Client: The target is a DUF7716 domain-containing protein from Flavobacterium.

Target sequence: MPDFKNKTWVLSDFVPFVQAKKDRALTYDSNYYYSVYVPDHIDSLSAEMTVYIGDTSEIDDDDNEIYPPDVLEMNFWFGYSCDNFQDVIDLATKQNPNVSISQIVDCLNHYSQYDDFLDIN

Starting minibinder sequence: ESALERFIRDYDLRSVLRDLKKYFPFKPSRFDRFIEDLREADSPERLRFIIKDMIIHVRRHFKKHYHDYEDNPYYEELMSILKELLRN

Predicted structure:
């Protein structure tokens, strides 16, 4: 199990980890797949927010989502899949290698709300 | 031959994609990324993850935006298509 999974992070610490691609294996490895879980009742991400980096949920025979036990215990909910999270961060960084964490969080929130990338200059 | 190339050969992907796109609730750019991810996948495990992830996003979208989402014909059709893809 990769060391970055199954624990909480401050979002502002995890974003640079993703920018450095430390959350990805050189080849596809299902142990590196994750979801970003966020506190319940949160409308948007903030840089200072605590997130949980855990396994993706499962789908049972009745199409119900089965969250990891730790996520349920914490009363956290789905925030992002790793693919979408990585795509937004990578695109923001490609547009401006000096992009701030605050700007990246804005991109993540825009993508969550509008399913569209926020261009940065 | 990759797993996706075998899938494309053995399945009428153009027809499936047309139906999927018709009912897709997200912006066209999200659909394009989904297709690109499927094409770039180099293992059955990666393909299943991409499809399962889309199932989760679709379910969450409809659950968030529709009161009786399980009876929504768009939801039913999308889930049927995605589950069939997941089985293959």
């Amino acid at each position: 199990m990769p060391d970055f999974k199954n624990k909480t992070w401050v979002l502002s610490d995890f974003v640079p980890f993703v920018q450095a691609k430390k959350d990805r294996a050189l080849t596809y490895d299902s142990n590196y797949y994750y979801s970003v879980y966020v506190p319940d009742h949160i409308d948007s991400l903030s840089a200072e927010m605590t997130v949980y980096i855990g396994d993706t949920s499962e789908i049972d025979d009745d199409d119900n989502e089965i969250y990891p036990p730790d996520v349920l215990e914490m009363n956290f909910w789905f925030g992002y899949s790793c693919d979408n999270f990585q795509d937004v961060i990578d695109l923001a960084t490609k547009q401006n290698p000096n992009v701030s964490i605050s700007q990246i969080v804005d991109c993540l929130n825009h993508y969550s709300q509008y399913d569209d990338f926020l261009d940065i200059n | 031959e990759s797993a996706l190339e075998r899938f494309i050969r053995d399945y009428d992907l153009r027809s499936v994609l047309r139906d999927l796109k018709k009912y897709f609730p997200f912006k066209p750019s999200r659909f394009d990324r989904f297709i690109e991810d499927l094409r770039e996948a180099d293992s059955p495990e990666r393909l299943r993850f991409i499809i399962k992830d889309m199932i989760i996003h679709v379910r969450r979208h409809f659950k968030k935006h529709y009161h009786d989402y399980e009876d929504n014909p768009y939801y039913e059709e999308l889930m049927s298509i995605l589950k069939e893809l997941l089985r293959n």

Consultant: Every structure and outcome here is a model's prediction, plausible but unverified by measurement.

Client: In the first trial, is the binder with R46Y, F49D, I50L and D53S predicted to bind more strongly?

Consultant: Yes, it appears to, and it becomes the current lead. All four changes lie in binder helix 4. Y46 trades arginine's salt bridge to target D83 for a hydrogen bond, and rests against Y33 as well as Y28. Where F49 lay against target Y33, T56 and C82, D49 hydrogen-bonds to Y28 and Y33. S53 bonds to target Y33 instead of S81, while L50 only grazes the surface. Polar partners may suit these target tyrosines, but no single change can take the credit.

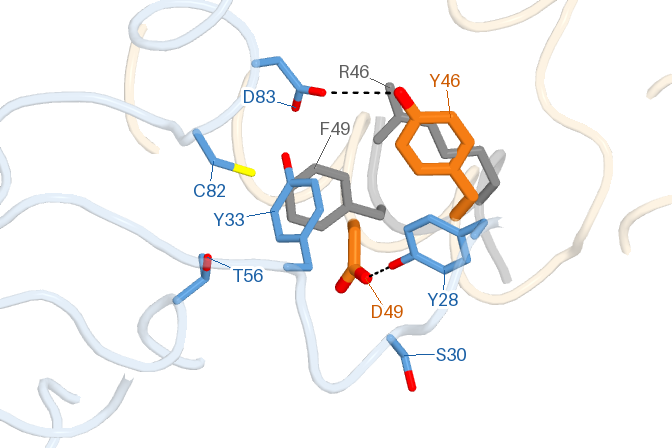
F49D and R46Y near target Y28, Y33 and D83, with old side chains gray, new ones orange and target residues blue. Only one of the repeated predictions is pictured each time, with dashes for its possible hydrogen bonds; the discussion ignores those that don't recur across predictions.

Client: Is predicted binding lower or higher after R30L, L50K, I55L and I56V?

Consultant: Neither; essentially the same, so the current lead stands. In helix 3, L30 gives up arginine's salt bridge to target D115, while K50 gains one to target D83, which may compensate. In helix 4, L55 and V56 still touch target I59, though the shorter valine no longer reaches E65.

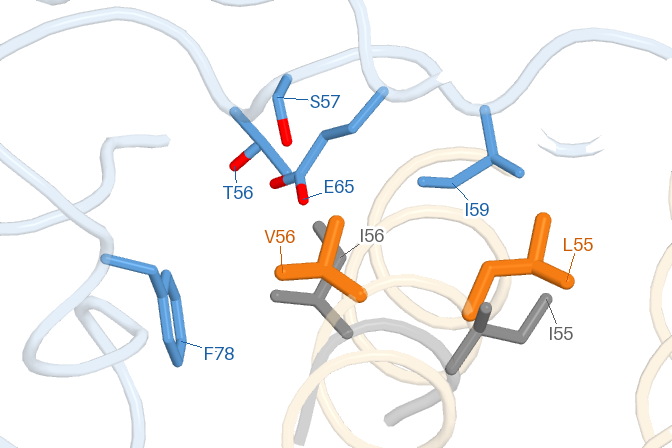
I56V and I55L beside target I59, E65 and F78.

Client: Would you keep or drop the variant with K52R and K64H?

Consultant: Drop it; predicted binding suffers. R52, in helix 4, retains the salt bridge to target E58 but loses lysine's packing against T56. H64 gives up only a faint touch on target S112. Lysine may fit position 52 better, though neither change is isolated.

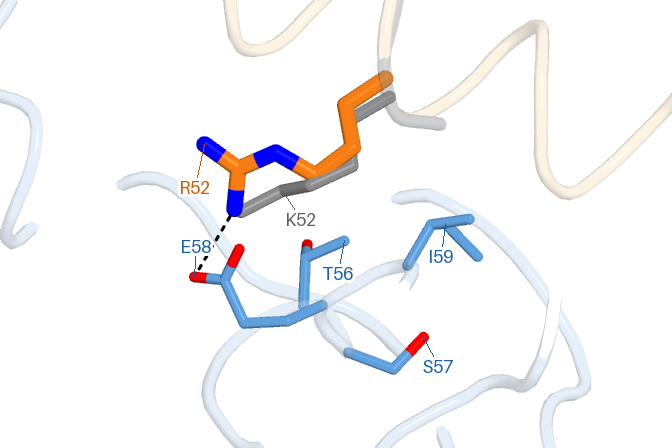
K52R near target T56 and E58.

Client: I'd welcome your opinion on whether R30I, H57Y, R59E and K83Q together push affinity up or down.

Consultant: Sharply down in the prediction, with no reliable placement on the target. The changes remove the binder's salt bridges from R30 to target D115, R59 to E65 and K83 to D63, and replace a well-connected histidine. E59 would also bring negative charge to an acidic patch. Any of these could contribute.

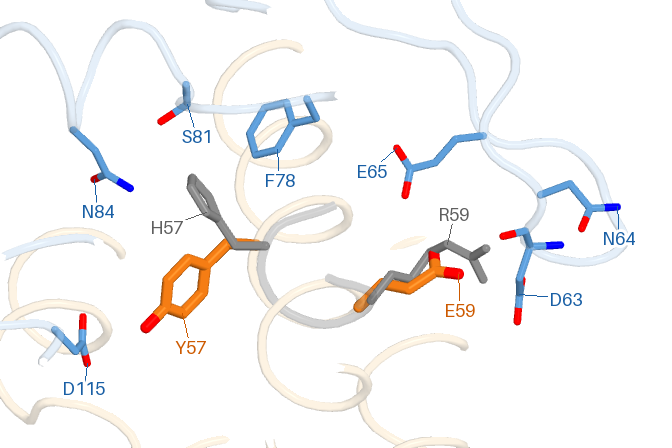
H57Y and R59E, laid onto the earlier design's pose, near target D63, E65, S81 and N84.

Client: Would swapping the current lead for H57Y alone improve our hit?

Consultant: No, it is a predicted setback. H57, in helix 4, lies against target F78 and hydrogen-bonds to S81 and N84. Tyrosine abandons these for target D115. I infer that the larger ring cannot fit where histidine makes its bonds.

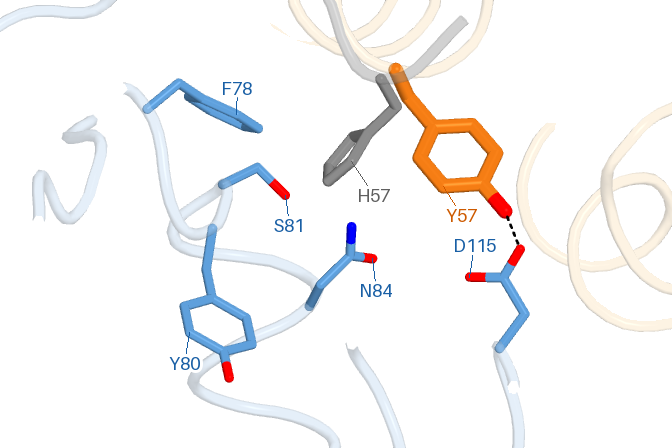
H57Y among target F78, S81, N84 and D115.

Client: Is the variant with R30M, D49F, I55S and M79N predicted to bind more strongly?

Consultant: No, it appears far weaker, and the model cannot settle on a bound arrangement. The replaced residues supplied a salt bridge to target D115, hydrogen bonds to Y28 and Y33, and packing against I59 and, from binder helix 5, D63. The starting design docks with F49, so phenylalanine alone is not an established cause.

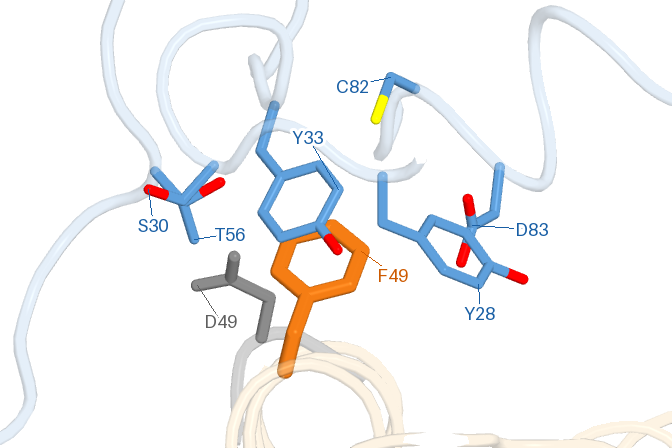
D49F near target Y28, Y33 and T56.

Client: Is binding lower or higher after K27I and D49E?

Consultant: Neither; it is predicted to be about equal, and the current lead stays. I27, in a binder loop, loses lysine's contacts with target D115 and D116. The longer E49 remains against target Y28 and Y33 but hydrogen-bonds to T56 instead. Either acid seems workable here.

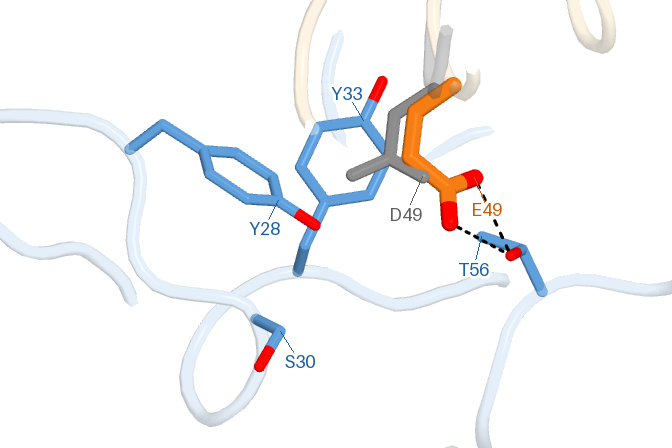
D49E beside target Y28, Y33 and T56.

Client: Would you keep or drop D49N with S53D?

Consultant: Drop it; modelled binding weakens. N49 keeps the hydrogen bond to target Y28 but loses the backbone bond to Y33. D53 still bonds to target Y33, yet puts a negative charge near D83. Repulsion is a plausible cause, though the asparagine may share the blame.

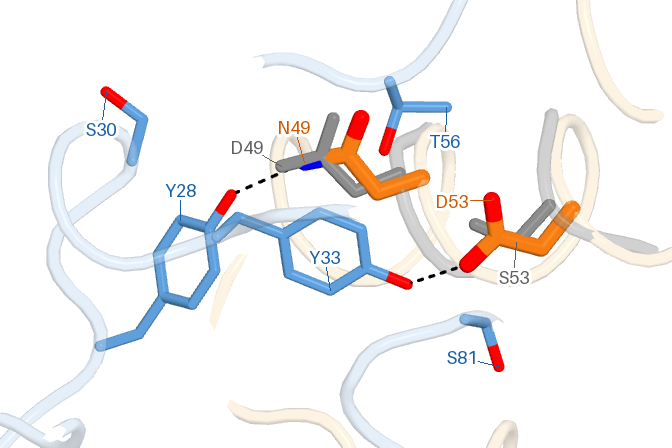
S53D and D49N near target Y28, Y33 and S81.

Client: Do R33G and D49Y push affinity up or down?

Consultant: Far down, the model suggests, and it finds no trustworthy complex. Binder R33 formed a salt bridge with target D87; glycine removes that and may loosen helix 3. Y49 puts a bulky ring where aspartate bonded to the target's tyrosines. The two effects cannot be separated.

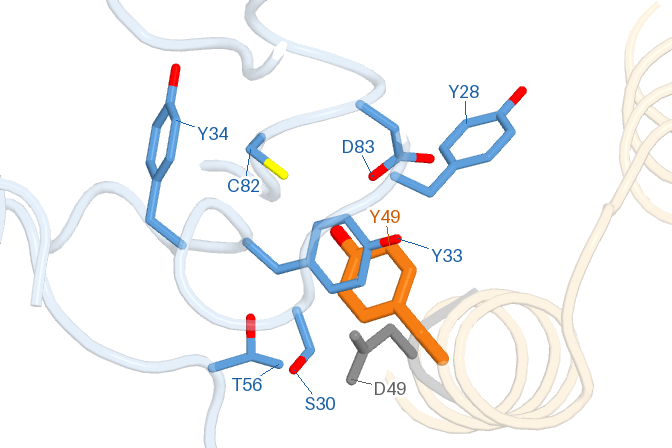
D49Y near target Y28, Y33 and C82.

Client: Would a swap to F26K, E45V, L50E and R60M improve our hit?

Consultant: No, the prediction is a lateral move, so we don't swap. In helix 4, M60 loses arginine's hydrogen bond to the target F78 backbone but lies against W77 and F78, perhaps a fair trade. K26, in the loop, leaves target D115, and V45 loses a light touch on Y28. E50 approaches the like-charged target D83 without an evident net penalty.

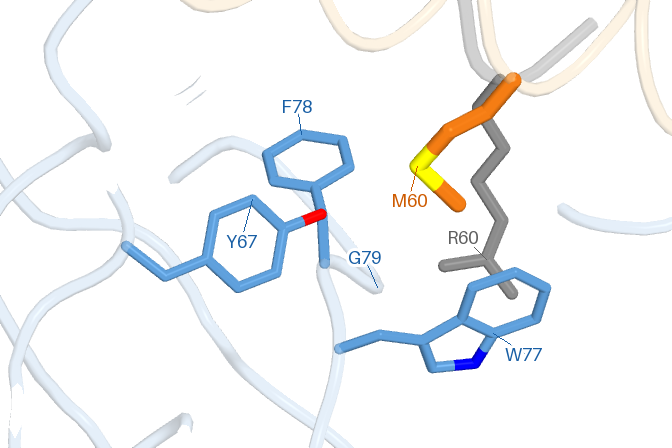
R60M beside target W77 and F78.

Client: Is the variant with I8Y, R30N, Y46R and N88Q predicted to bind more strongly?

Consultant: No, it appears comparable, leaving the current lead in place. Binder positions 8 and 88 make no lasting target contact before or after. N30 replaces the salt bridge to target D115 with a hydrogen bond to its backbone. R46 regains its salt bridge to target D83 but leaves Y33, so tyrosine seems dispensable at 46.

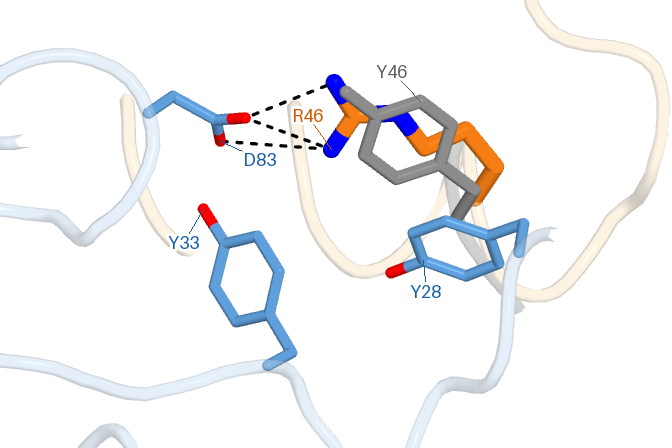
Y46R near target Y28, Y33 and D83.

Client: Is binding lower or higher after F26D, H57K, R59Q and K83S?

Consultant: Essentially the same in the model, so none is carried forward. K57 reproduces histidine's contacts with target F78, S81 and N84, which a slender hydrogen-bond donor can plausibly do better than tyrosine. Q59 loses the salt bridge to target E65 but still bonds to the D63 backbone. S83 hydrogen-bonds to target D63 in place of a salt bridge, and residue 26 shifts from target D115 to Y114.

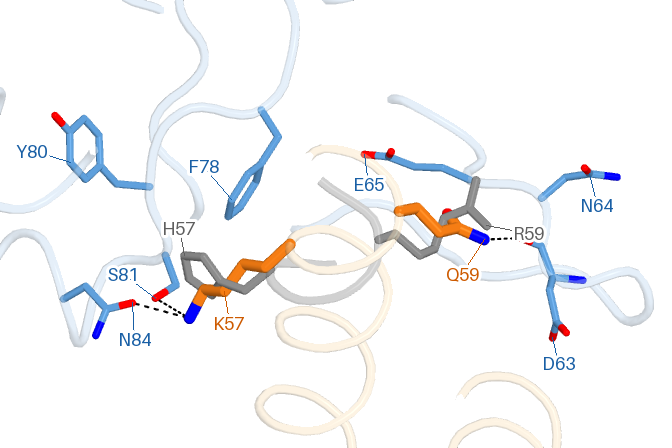
H57K and R59Q near target D63, E65, F78, S81 and N84.

Client: Would you keep or drop R60K?

Consultant: Keep it; predicted binding improves, making this the current lead. Lysine still lies against target F78, but its hydrogen bond goes to the backbone of G79 rather than F78. Its smaller charged tip may sit more comfortably along this target strand.

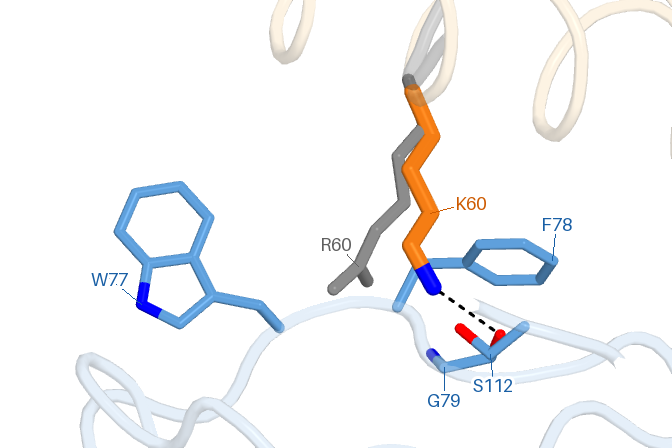
R60K beside target F78 and G79.

Client: What is your opinion of R59F: affinity up or down?

Consultant: Down, by a large predicted margin. F59, in helix 4, still touches target E65 but loses the salt bridge to it and the hydrogen bond to the D63 backbone. The variant with Q59 coped without that bridge, so lost charge is probably not the whole explanation. A rigid aromatic ring may fit poorly against this acidic patch.

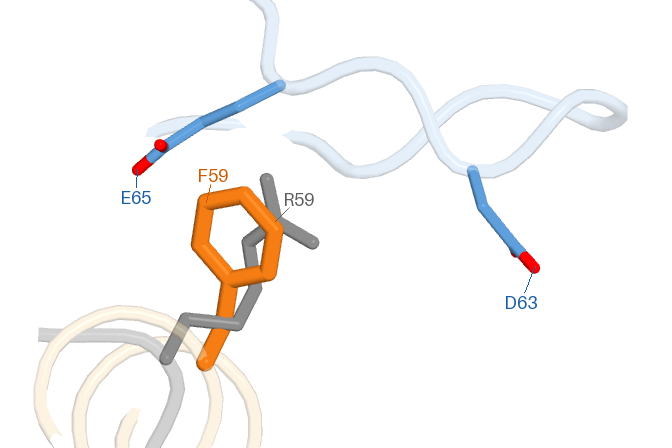
R59F near target D63 and E65.

Client: Would swapping the current lead for L50Y improve our hit?

Consultant: No, the model points to a setback. Leucine only brushed target Y33 and D83, whereas tyrosine presses against D83. Meanwhile, binder R30 loses its salt bridge to target D115, and D49 its backbone bond to Y33. Variants with lysine or glutamate at 50 held level, so the ring's bulk may disturb the fit.

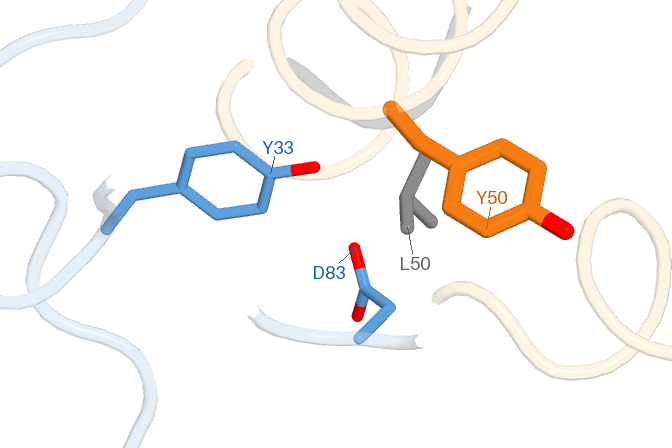
L50Y beside target Y33 and D83.

Client: Is the variant with I56L and R59I predicted to bind more strongly?

Consultant: Yes, it appears to bind much more strongly, and becomes the current lead. L56 keeps isoleucine's contacts with target E65 and F78 and adds S57 and I59, perhaps filling that partly hydrophobic surface better. I59 on the binder only skims target D63 and E65, giving up arginine's polar bonds, while binder K63 now pairs with E65 and Y75 hydrogen-bonds to D63. A compact residue at 59 may make room for these neighbors, but neither change is tested alone.

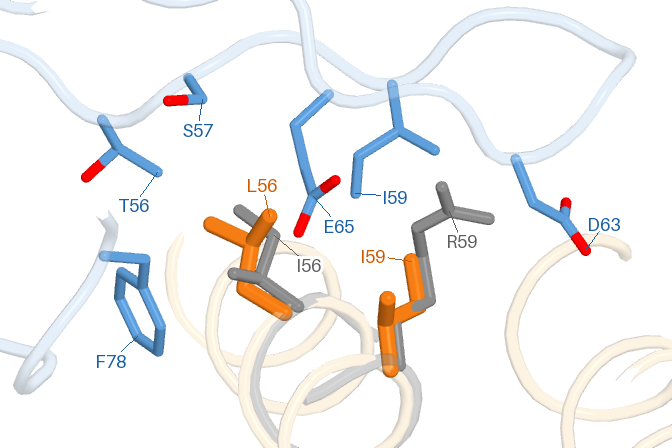
I56L and R59I near target S57, I59, D63, E65 and F78.

Client: Which design comes out best overall?

Consultant: That one, predicted to bind far better than the start, with a confidently modelled interface. It carries R46Y, F49D, I50L, D53S, I56L, R59I and R60K, all in helix 4.

Final sequence: ESALERFIRDYDLRSVLRDLKKYFPFKPSRFDRFIEDLREADSPEYLRDLIKSMILHVIKHFKKHYHDYEDNPYYEELMSILKELLRN

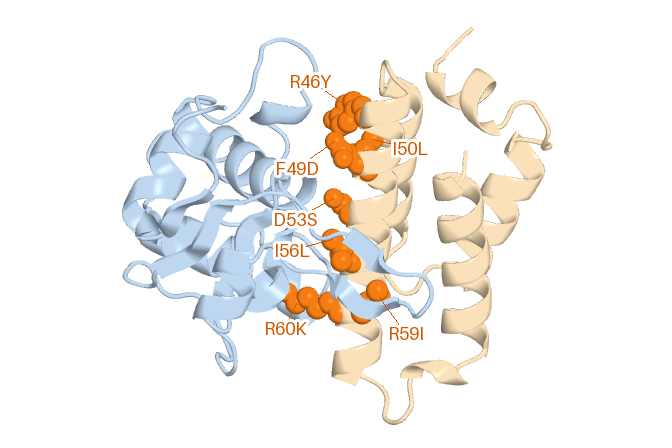
The final complex, with the target pale blue, the binder pale orange and side chains that differ from the start as orange spheres.

Client: What does this target want from a binder?

Consultant: The predictions favor an interface carried by binder helix 4. Facing target Y28 and Y33, they favor tyrosine or arginine at 46, an acid at 49 and serine at 53. Against target I59 and F78, they favor aliphatic residues at 55 and 56, with leucine at 56 accompanied by isoleucine at 59. Position 57 suits histidine or lysine, donating hydrogen bonds to target S81 and N84, and position 60 suits lysine, reaching the G79 backbone.

Around this core, positive binder residues meet the target's acids: K27 with D116, R30 with D115, R33 with D87, K52 with E58, K63 with E65 and K83 with D63. Some appear replaceable, but variants stripping several contacts at once can lose their predicted placement altogether.

The clearest things to avoid are tyrosine at 50 or 57 and phenylalanine at 59, each predicted to weaken binding on its own. Aromatic rings at 49, aspartate at 53 and glycine at 33 also look unfavorable, though that evidence comes only from combined changes.